Client: Which surface of cytidine deaminase, from an actinomycetote, does this nanobody cover? These are the sequences I start from.
Target, cytidine deaminase: MNEIDWNALRDNAHGAMRHAYAPYSNFPVGAAALVDDNRIVTGCNVENVSYGLGLCAECGLVSNLHSTGGGRLVAFSCCDSRREILMPCGRCRQLLYEFGGADLLVDTATGPRRLAELLPDAFGPDNLDEGRVNNHA
Starting nanobody: QVQLQESGGGLVQAGGSLRLSCAASGSIGKNYLMTWYRQAPGKQREWVATMTSDGYLSYASSVEGRFTLSRDNAKNTVYLQMNSLKPEDTAVYYCNLGEGLRSYWGQGTQVTVSS

Computed backbone of the complex, before any changes:
Amino acid sequence: MNEIDWNALRDNAHGAMRHAYAPYSNFPVGAAALVDDNRIVTGCNVENVSYGLGLCAECGLVSNLHSTGGGRLVAFSCCDSRREILMPCGRCRQLLYEFGGADLLVDTATGPRRLAELLPDAFGPDNLDEGRVNNHA
Amino acid sequence: QVQLQESGGGLVQAGGSLRLSCAASGSIGKNYLMTWYRQAPGKQREWVATMTSDGYLSYASSVEGRFTLSRDNAKNTVYLQMNSLKPEDTAVYYCNLGEGLRSYWGQGTQVTVSS
């Protein structure tokens, strides 16, 4: 059995944050996750002058996951420049759900939480079979 | 359809040890988390330790090095070995099983650590 090293995840998230491109908000964010093959994957936010084109740290993280071999996310941590633990936004929680599922452990100030606790009605691969909307009569 | 039964609580002097068990009955899928929480009177529920079905372990800093998770898959039971107990460990300990969007709780077991 492997113990999750939350301090290593937080350090990697902070390291990724230092590479963020956040000139418009001045709010750099870094994220790190443990993969089920024990890799750590990271991402940082990359803003754009057109705010709809900005990339969150989680976007970069899941791209890094697949560019380095795929797998399932087991644990996730995200921070700002002061090492404050940040909660992913709703869009990014849904993004993480795709690659970590309901049981992804998300770092919080009061201990890890299952992603499902943060997204009780998350739409994901399992929900396609149960809640699929039929558009024809 | 999953029921959890905690056991192993009791009264112990500071520095002593207890082993808590959380036995699950019913049908459990391949992907789940077993988590121990504790709640002292008048306080919010506090996360203690988590085991993933893949065997990843995580501990709260207040218990790391003193508490150890283990499991017996044949019995569908997770154990929390609590060593070097302190009065501040006094609480009702609950096990939780998270599986998909469902969450199951046991009734709790009292742990009391006297000084």

Consultant: It covers a patch built from the target's first residues, Met1 to Ile4, and neighbouring strands that carry Leu34, Val74, Leu105 and Arg114. CDR2 does most of the work. Tyr56 reaches into a pocket of Asn2, Ile4, Leu34 and Val74, while Leu57 pairs backbone to backbone with Asn2 and Ile4. CDR1 and CDR3 cover Asp103, Leu105 and Arg114. Numbers count along each chain as shown, not by an antibody scheme. The structures and the binding effects are all computed, not measured, so every one is a prediction, and whether any version really binds is unknown.

Client: The first step is p.Leu33Arg. In CDR1, the binder's Leu33 packs against the target's Asp103, Leu105 and Arg114. Which direction is binding predicted to move?

Consultant: Downward, and by a large margin. The model no longer places Arg33 with any confidence. A likely reason is that a long, charged side chain suits greasy Leu105 poorly and shares its positive charge with Arg114. The working design keeps Leu33.

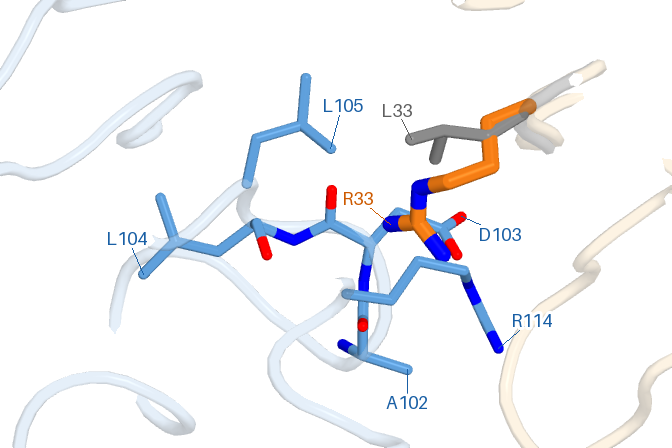
Close-up of p.Leu33Arg laid onto the earlier design's pose, with the old side chain gray, the new one orange and target residues including Asp103, Leu105 and Arg114 blue. In every panel, a dashed line is a polar contact in that particular model; the text follows the consensus of the predictions, so the two can differ.

Client: In CDR3, Gly98 only just reaches the target's Asp103 and Arg114. Would the p.Gly98Arg variant hurt the binder's predicted grip on the target?

Consultant: Yes, it is predicted to weaken binding severely. No trustworthy position emerges for Arg98. Glycine has no side chain, so the probable problem is the bulk that arginine adds at a tight spot. Gly98 stays.

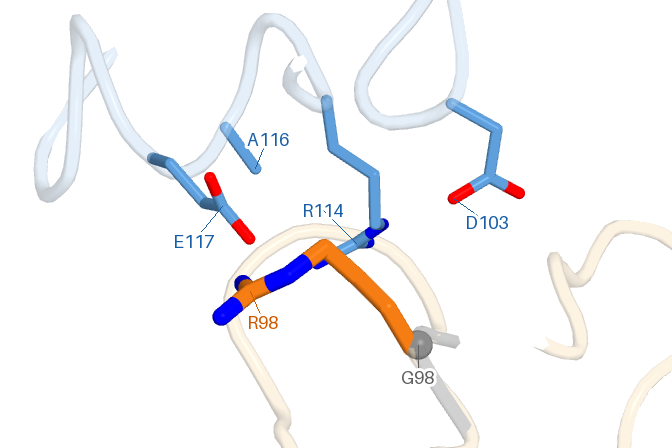
Close-up of p.Gly98Arg laid onto the earlier design's pose, with the target's Asp103, Arg114, Ala116 and Glu117.

Client: Leu101, also in CDR3, has slight contact with the target's Ala116. If I try p.Leu101Tyr in the binder, what predicted outcome for binding do you anticipate?

Consultant: Essentially no change. Tyr101 packs on the target's Tyr97, Ala116 and Pro120, so it gains contacts without a predicted gain in binding. Both side chains can offer nonpolar surface here, which may be all this edge asks for. The working design keeps Leu101.

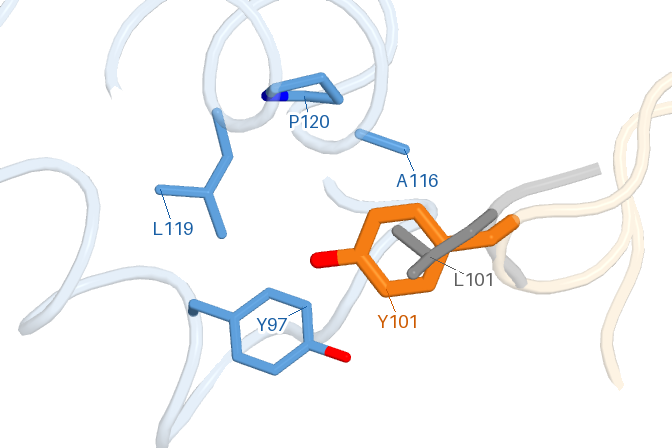
Close-up of p.Leu101Tyr, with the target's Tyr97, Ala116, Leu119 and Pro120.

Client: Back at Gly98, with its marginal contact to Asp103 and Arg114, I have a much smaller replacement. True or false: p.Gly98Ser is predicted to make the binder a weaker binder of the target?

Consultant: True, it becomes much weaker in the prediction, and the modelled placement is again unreliable. Serine is small and uncharged, so charge alone cannot account for the trouble at 98. More likely, the position tolerates no side chain at all. Glycine remains.

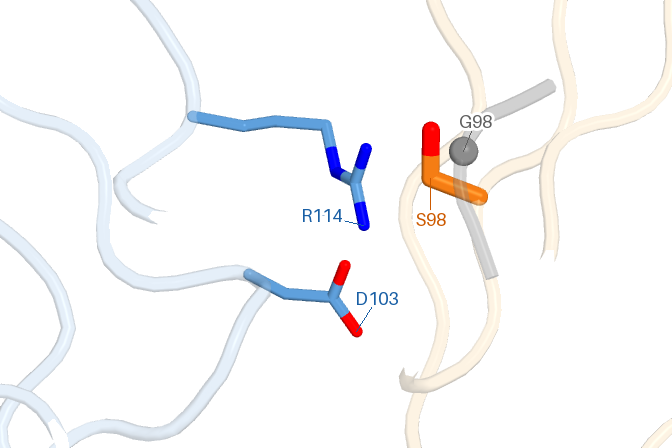
Close-up of p.Gly98Ser, with the target's Asp103 and Arg114.

Client: Arg102 in CDR3 sits at the fringe, just brushing the target's Arg114. Would ordering p.Arg102Glu give me a binder predicted to be better than the one I have now?

Consultant: Yes, a better binder is predicted. Glu102 still only brushes Arg114, so the contacts explain little. Replacing a like charge with an opposite one near Arg114 may help, but that is tentative. The mutation is carried forward, and the working design now has Glu102.

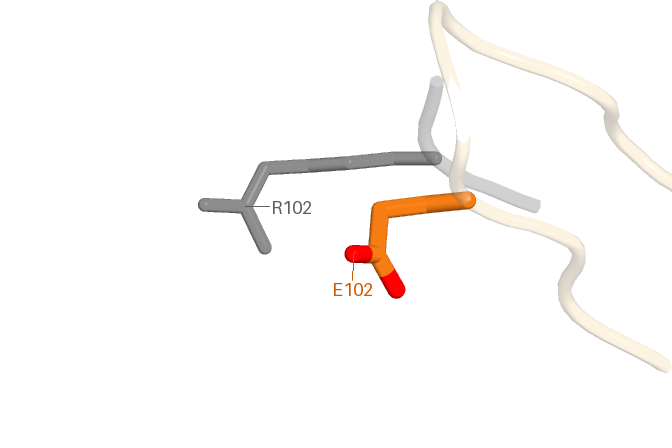
Close-up of p.Arg102Glu, with no target residue close enough to be drawn.

Client: Tyr56 in CDR2 packs on the target's Asn2, Ile4, Leu34 and Val74, and its side chain hydrogen-bonds to the backbone of Asp36. Which direction is binding predicted to move with p.Tyr56Thr?

Consultant: Downward, by a wide margin. Thr56 has no dependable modelled position. Threonine is much smaller and lacks the aromatic ring, so it probably cannot fill the space that tyrosine occupies. Tyr56 stays in the working design.

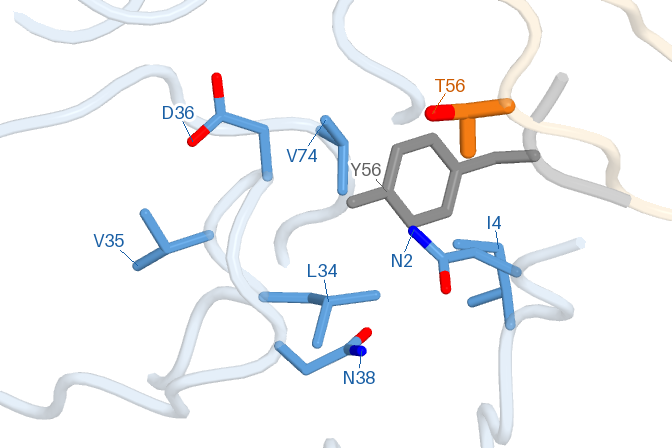
Close-up of p.Tyr56Thr, with target residues including Asn2, Ile4, Leu34, Asp36 and Val74.

Client: Next door, Leu57 packs on the target's Met1, and its backbone hydrogen-bonds with the backbones of Asn2 and Ile4. Would the p.Leu57Ile variant hurt the binder's predicted grip on the target?

Consultant: No, binding is expected to hold steady. Ile57 keeps both backbone bonds but loses the packing on Met1. Isoleucine is about as large and as greasy as leucine, which fits the flat result. With no gain, Leu57 is retained.

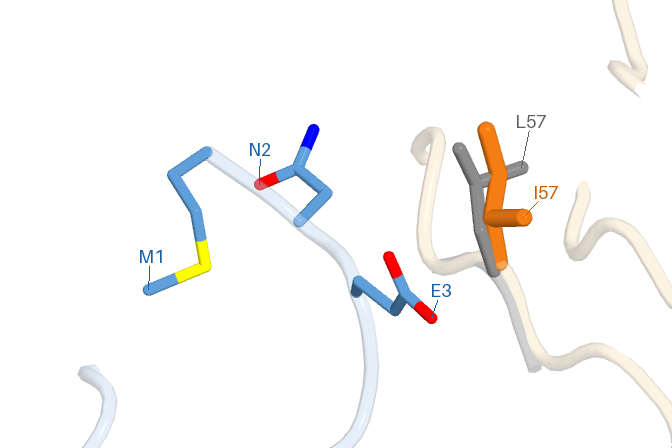
Close-up of p.Leu57Ile, with the target's Met1, Asn2 and Glu3.

Client: Asn31 in CDR1 makes only glancing contact with the target's Asp103. If I try p.Asn31Ser in the binder, what predicted outcome for binding do you anticipate?

Consultant: An improvement. Ser31 forms a hydrogen bond to Asp103 in the model, and a small polar residue plausibly suits that acidic neighbour. The working design takes Ser31 alongside Glu102.

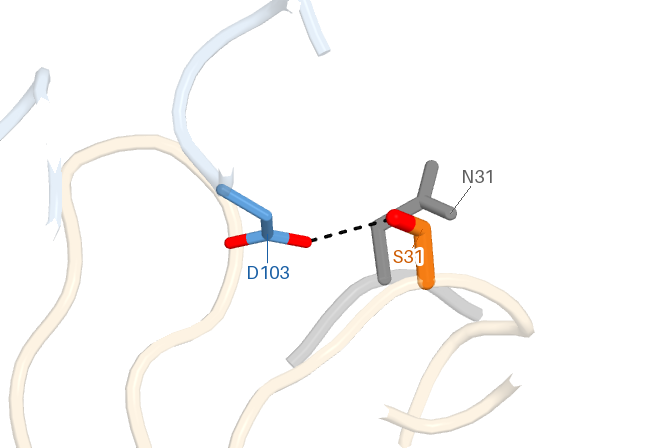
Close-up of p.Asn31Ser, with the target's Asp103.

Client: Beside it in CDR1, Tyr32 hydrogen-bonds to the target's Asp103 through its backbone. True or false: p.Tyr32Lys is predicted to make the binder a weaker binder of the target?

Consultant: False, it is predicted to become a stronger binder. Yet Lys32 has no steady contact with the target. Elsewhere, the backbone of Glu102 gains a hydrogen bond to Arg114, while Gly55 loses its backbone bond with Asn2. These contacts don't clearly explain the gain. Lysine's positive charge may favor the region around Asp103, but that is a guess. Lys32 joins the working design.

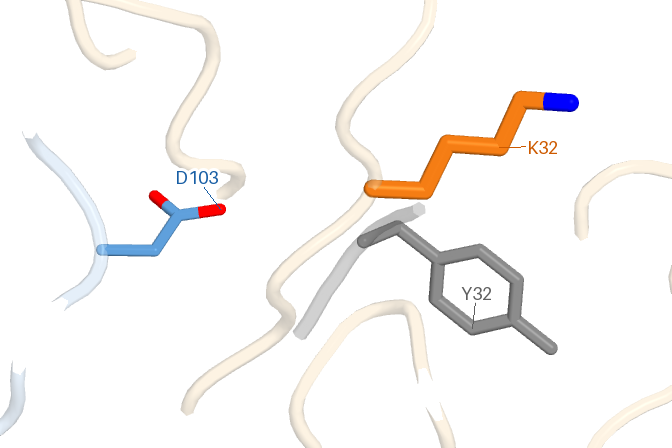
Close-up of p.Tyr32Lys, with the target's Asp103.

Client: Leu33 still packs on the target's Asp103, Leu105 and Arg114. Would ordering p.Leu33Val give me a binder predicted to be better than the one I have now?

Consultant: No, an equivalent binder is predicted. Val33 packs on Asp103 and Arg114 but not Leu105, and Tyr56 loses its hydrogen bond to the backbone of Asp36. Valine is smaller but still nonpolar, which may be why the change is tolerated. Leu33 stays.

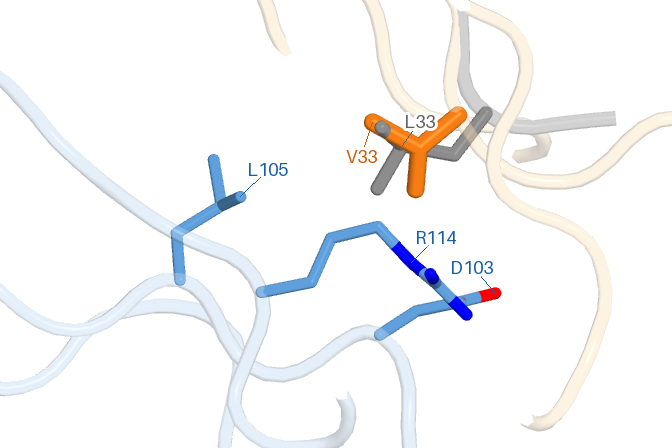
Close-up of p.Leu33Val, with the target's Asp103, Leu105 and Arg114.

Client: Glu102 now hydrogen-bonds to the target's Arg114 through its backbone. Which direction is binding predicted to move with p.Glu102Arg, which puts the original arginine back?

Consultant: Nowhere; it stays flat. Arg102 keeps the same backbone bond, which doesn't depend on side-chain charge. So the advantage predicted for glutamate earlier doesn't show in the present background, and the charge argument is weaker for it. The working design keeps Glu102.

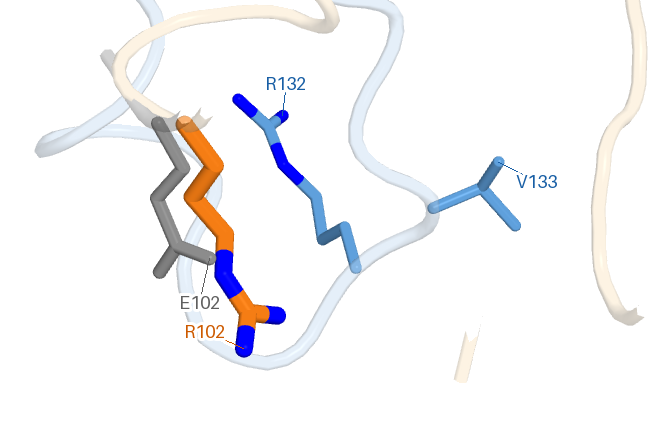
Close-up of p.Glu102Arg, with the target's Arg132 and Val133.

Client: Glu99 in CDR3 lies at the margin, with a faint contact to the target's Arg114. Would the p.Glu99Gln variant hurt the binder's predicted grip on the target?

Consultant: No, binding should hold steady in the prediction. Gln99 has the same faint contact. The mutation removes a negative charge and keeps a similar size, so that charge seems to matter little here. Glu99 is kept.

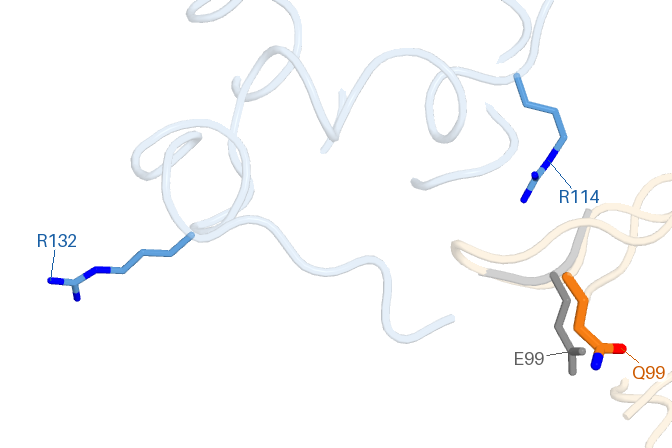
Close-up of p.Glu99Gln, with the target's Arg114 and Arg132.

Client: Thr52 in CDR2 packs on the target's Leu105. If I try p.Thr52Ile in the binder, what predicted outcome for binding do you anticipate?

Consultant: A steep decline. Ile52 still packs on Leu105, and Gly55 even regains its backbone bond with Asn2, so the contacts don't explain the loss. Isoleucine's extra bulk and lost polarity are possible causes, no more than that. Thr52 remains.

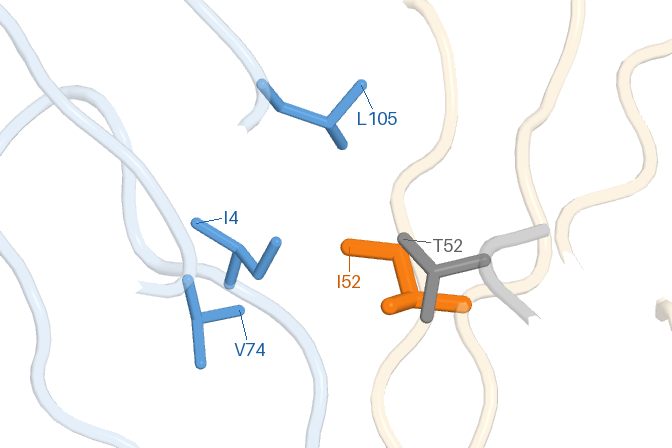
Close-up of p.Thr52Ile, with the target's Ile4, Val74 and Leu105.

Client: Asp54 in CDR2 forms a salt bridge with the target's Arg72. True or false: p.Asp54Glu is predicted to make the binder a weaker binder of the target?

Consultant: False; its predicted binding barely shifts. Glu54 has the same charge but a longer side chain, and it makes no steady contact, so the salt bridge disappears from the model. That suggests the bridge adds little to the prediction. The working design keeps Asp54.

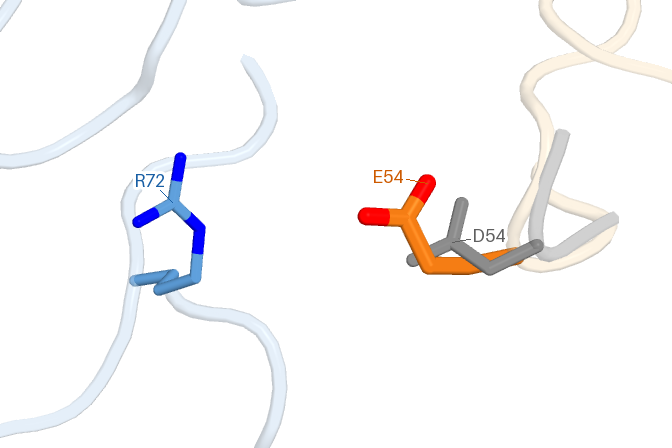
Close-up of p.Asp54Glu, with the target's Arg72.

Client: At Leu33, which packs on the target's Asp103, Leu105 and Arg114, there is also histidine to consider. Would ordering p.Leu33His give me a binder predicted to be better than the one I have now?

Consultant: No, a worse binder is predicted, though the drop is smaller than with arginine. His33 touches the same three residues, so the difference isn't in which contacts are made. Histidine is more polar than leucine, which probably suits Leu105 less well. Leu33 stays.

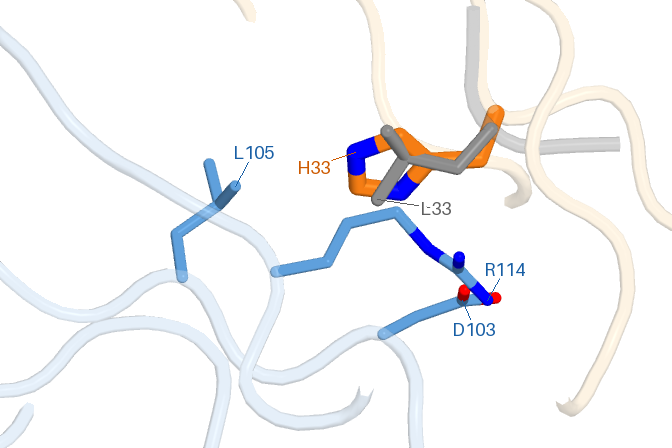
Close-up of p.Leu33His, with the target's Asp103, Leu105 and Arg114.

Client: Tyr56 still fills its pocket of Asn2, Ile4, Leu34 and Val74 and bonds to the backbone of Asp36. Which direction is binding predicted to move with p.Tyr56Ser?

Consultant: Sharply downward. The model cannot place Ser56 reliably. Like threonine, serine has a hydroxyl but no ring and far less bulk, so a hydroxyl alone apparently isn't enough. Tyr56 is retained.

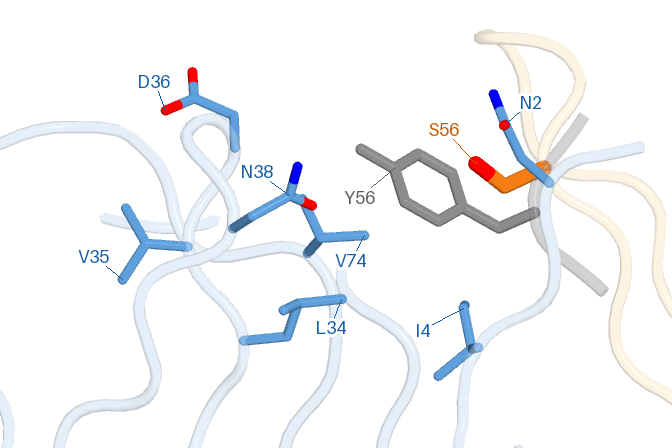
Close-up of p.Tyr56Ser, with target residues including Asn2, Ile4, Leu34, Asp36 and Val74.

Client: Ser31 holds its hydrogen bond to the target's Asp103. Would the p.Ser31Met variant hurt the binder's predicted grip on the target?

Consultant: No, binding is predicted to hold steady. Met31 makes no lasting contact, and the bond to Asp103 is gone. Methionine cannot replace that polar contact, so the bond itself may contribute little in this background. Ser31 stays.

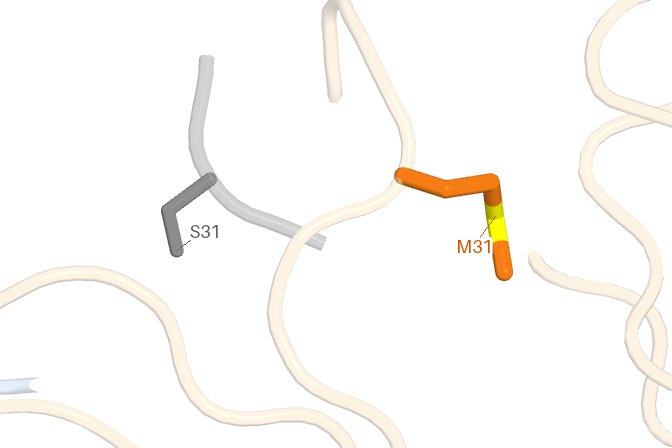
Close-up of p.Ser31Met, with the old binder laid onto the new pose and no target residue close enough to be drawn.

Client: Where does that leave the working design?

Consultant: The overall best is the start plus p.Asn31Ser+p.Tyr32Lys+p.Arg102Glu. It is predicted to bind far better than the starting nanobody, with a confidently modelled interface.
Best design: QVQLQESGGGLVQAGGSLRLSCAASGSIGKSKLMTWYRQAPGKQREWVATMTSDGYLSYASSVEGRFTLSRDNAKNTVYLQMNSLKPEDTAVYYCNLGEGLESYWGQGTQVTVSS

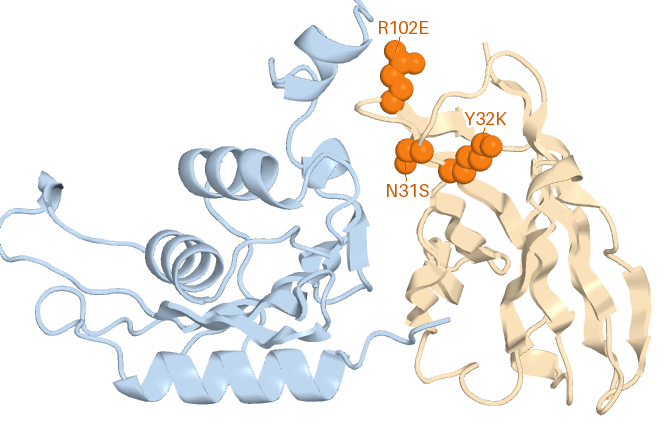
The whole final complex, with the target pale blue, the binder pale orange and the side chains that differ from the start shown as orange spheres.

Client: What does this target want from a binder?

Consultant: The predictions favor a large aromatic side chain at 56, where tyrosine fills the pocket by Ile4, Leu34 and Val74; small hydroxyl residues fail there. At 33 they favor a nonpolar residue, leucine or valine, against Leu105. Histidine costs binding, and arginine costs far more. Position 98 should stay glycine, and 52 should stay threonine rather than isoleucine, although the contacts don't say why.

At 57, leucine and isoleucine do equally well, with the backbone pairing to Asn2 and Ile4 kept. Positions 54, 99 and 101 tolerate the single replacements tried, so a new contact or a lost salt bridge there shouldn't be over-read.

Serine at 31, lysine at 32 and glutamate at 102 each bring a predicted gain when introduced. The reasons are less secure: methionine at 31 and arginine at 102 later do about as well, so those two gains may depend on the background. Above all, avoid shrinking Tyr56, adding a side chain at 98 or putting charge at 33.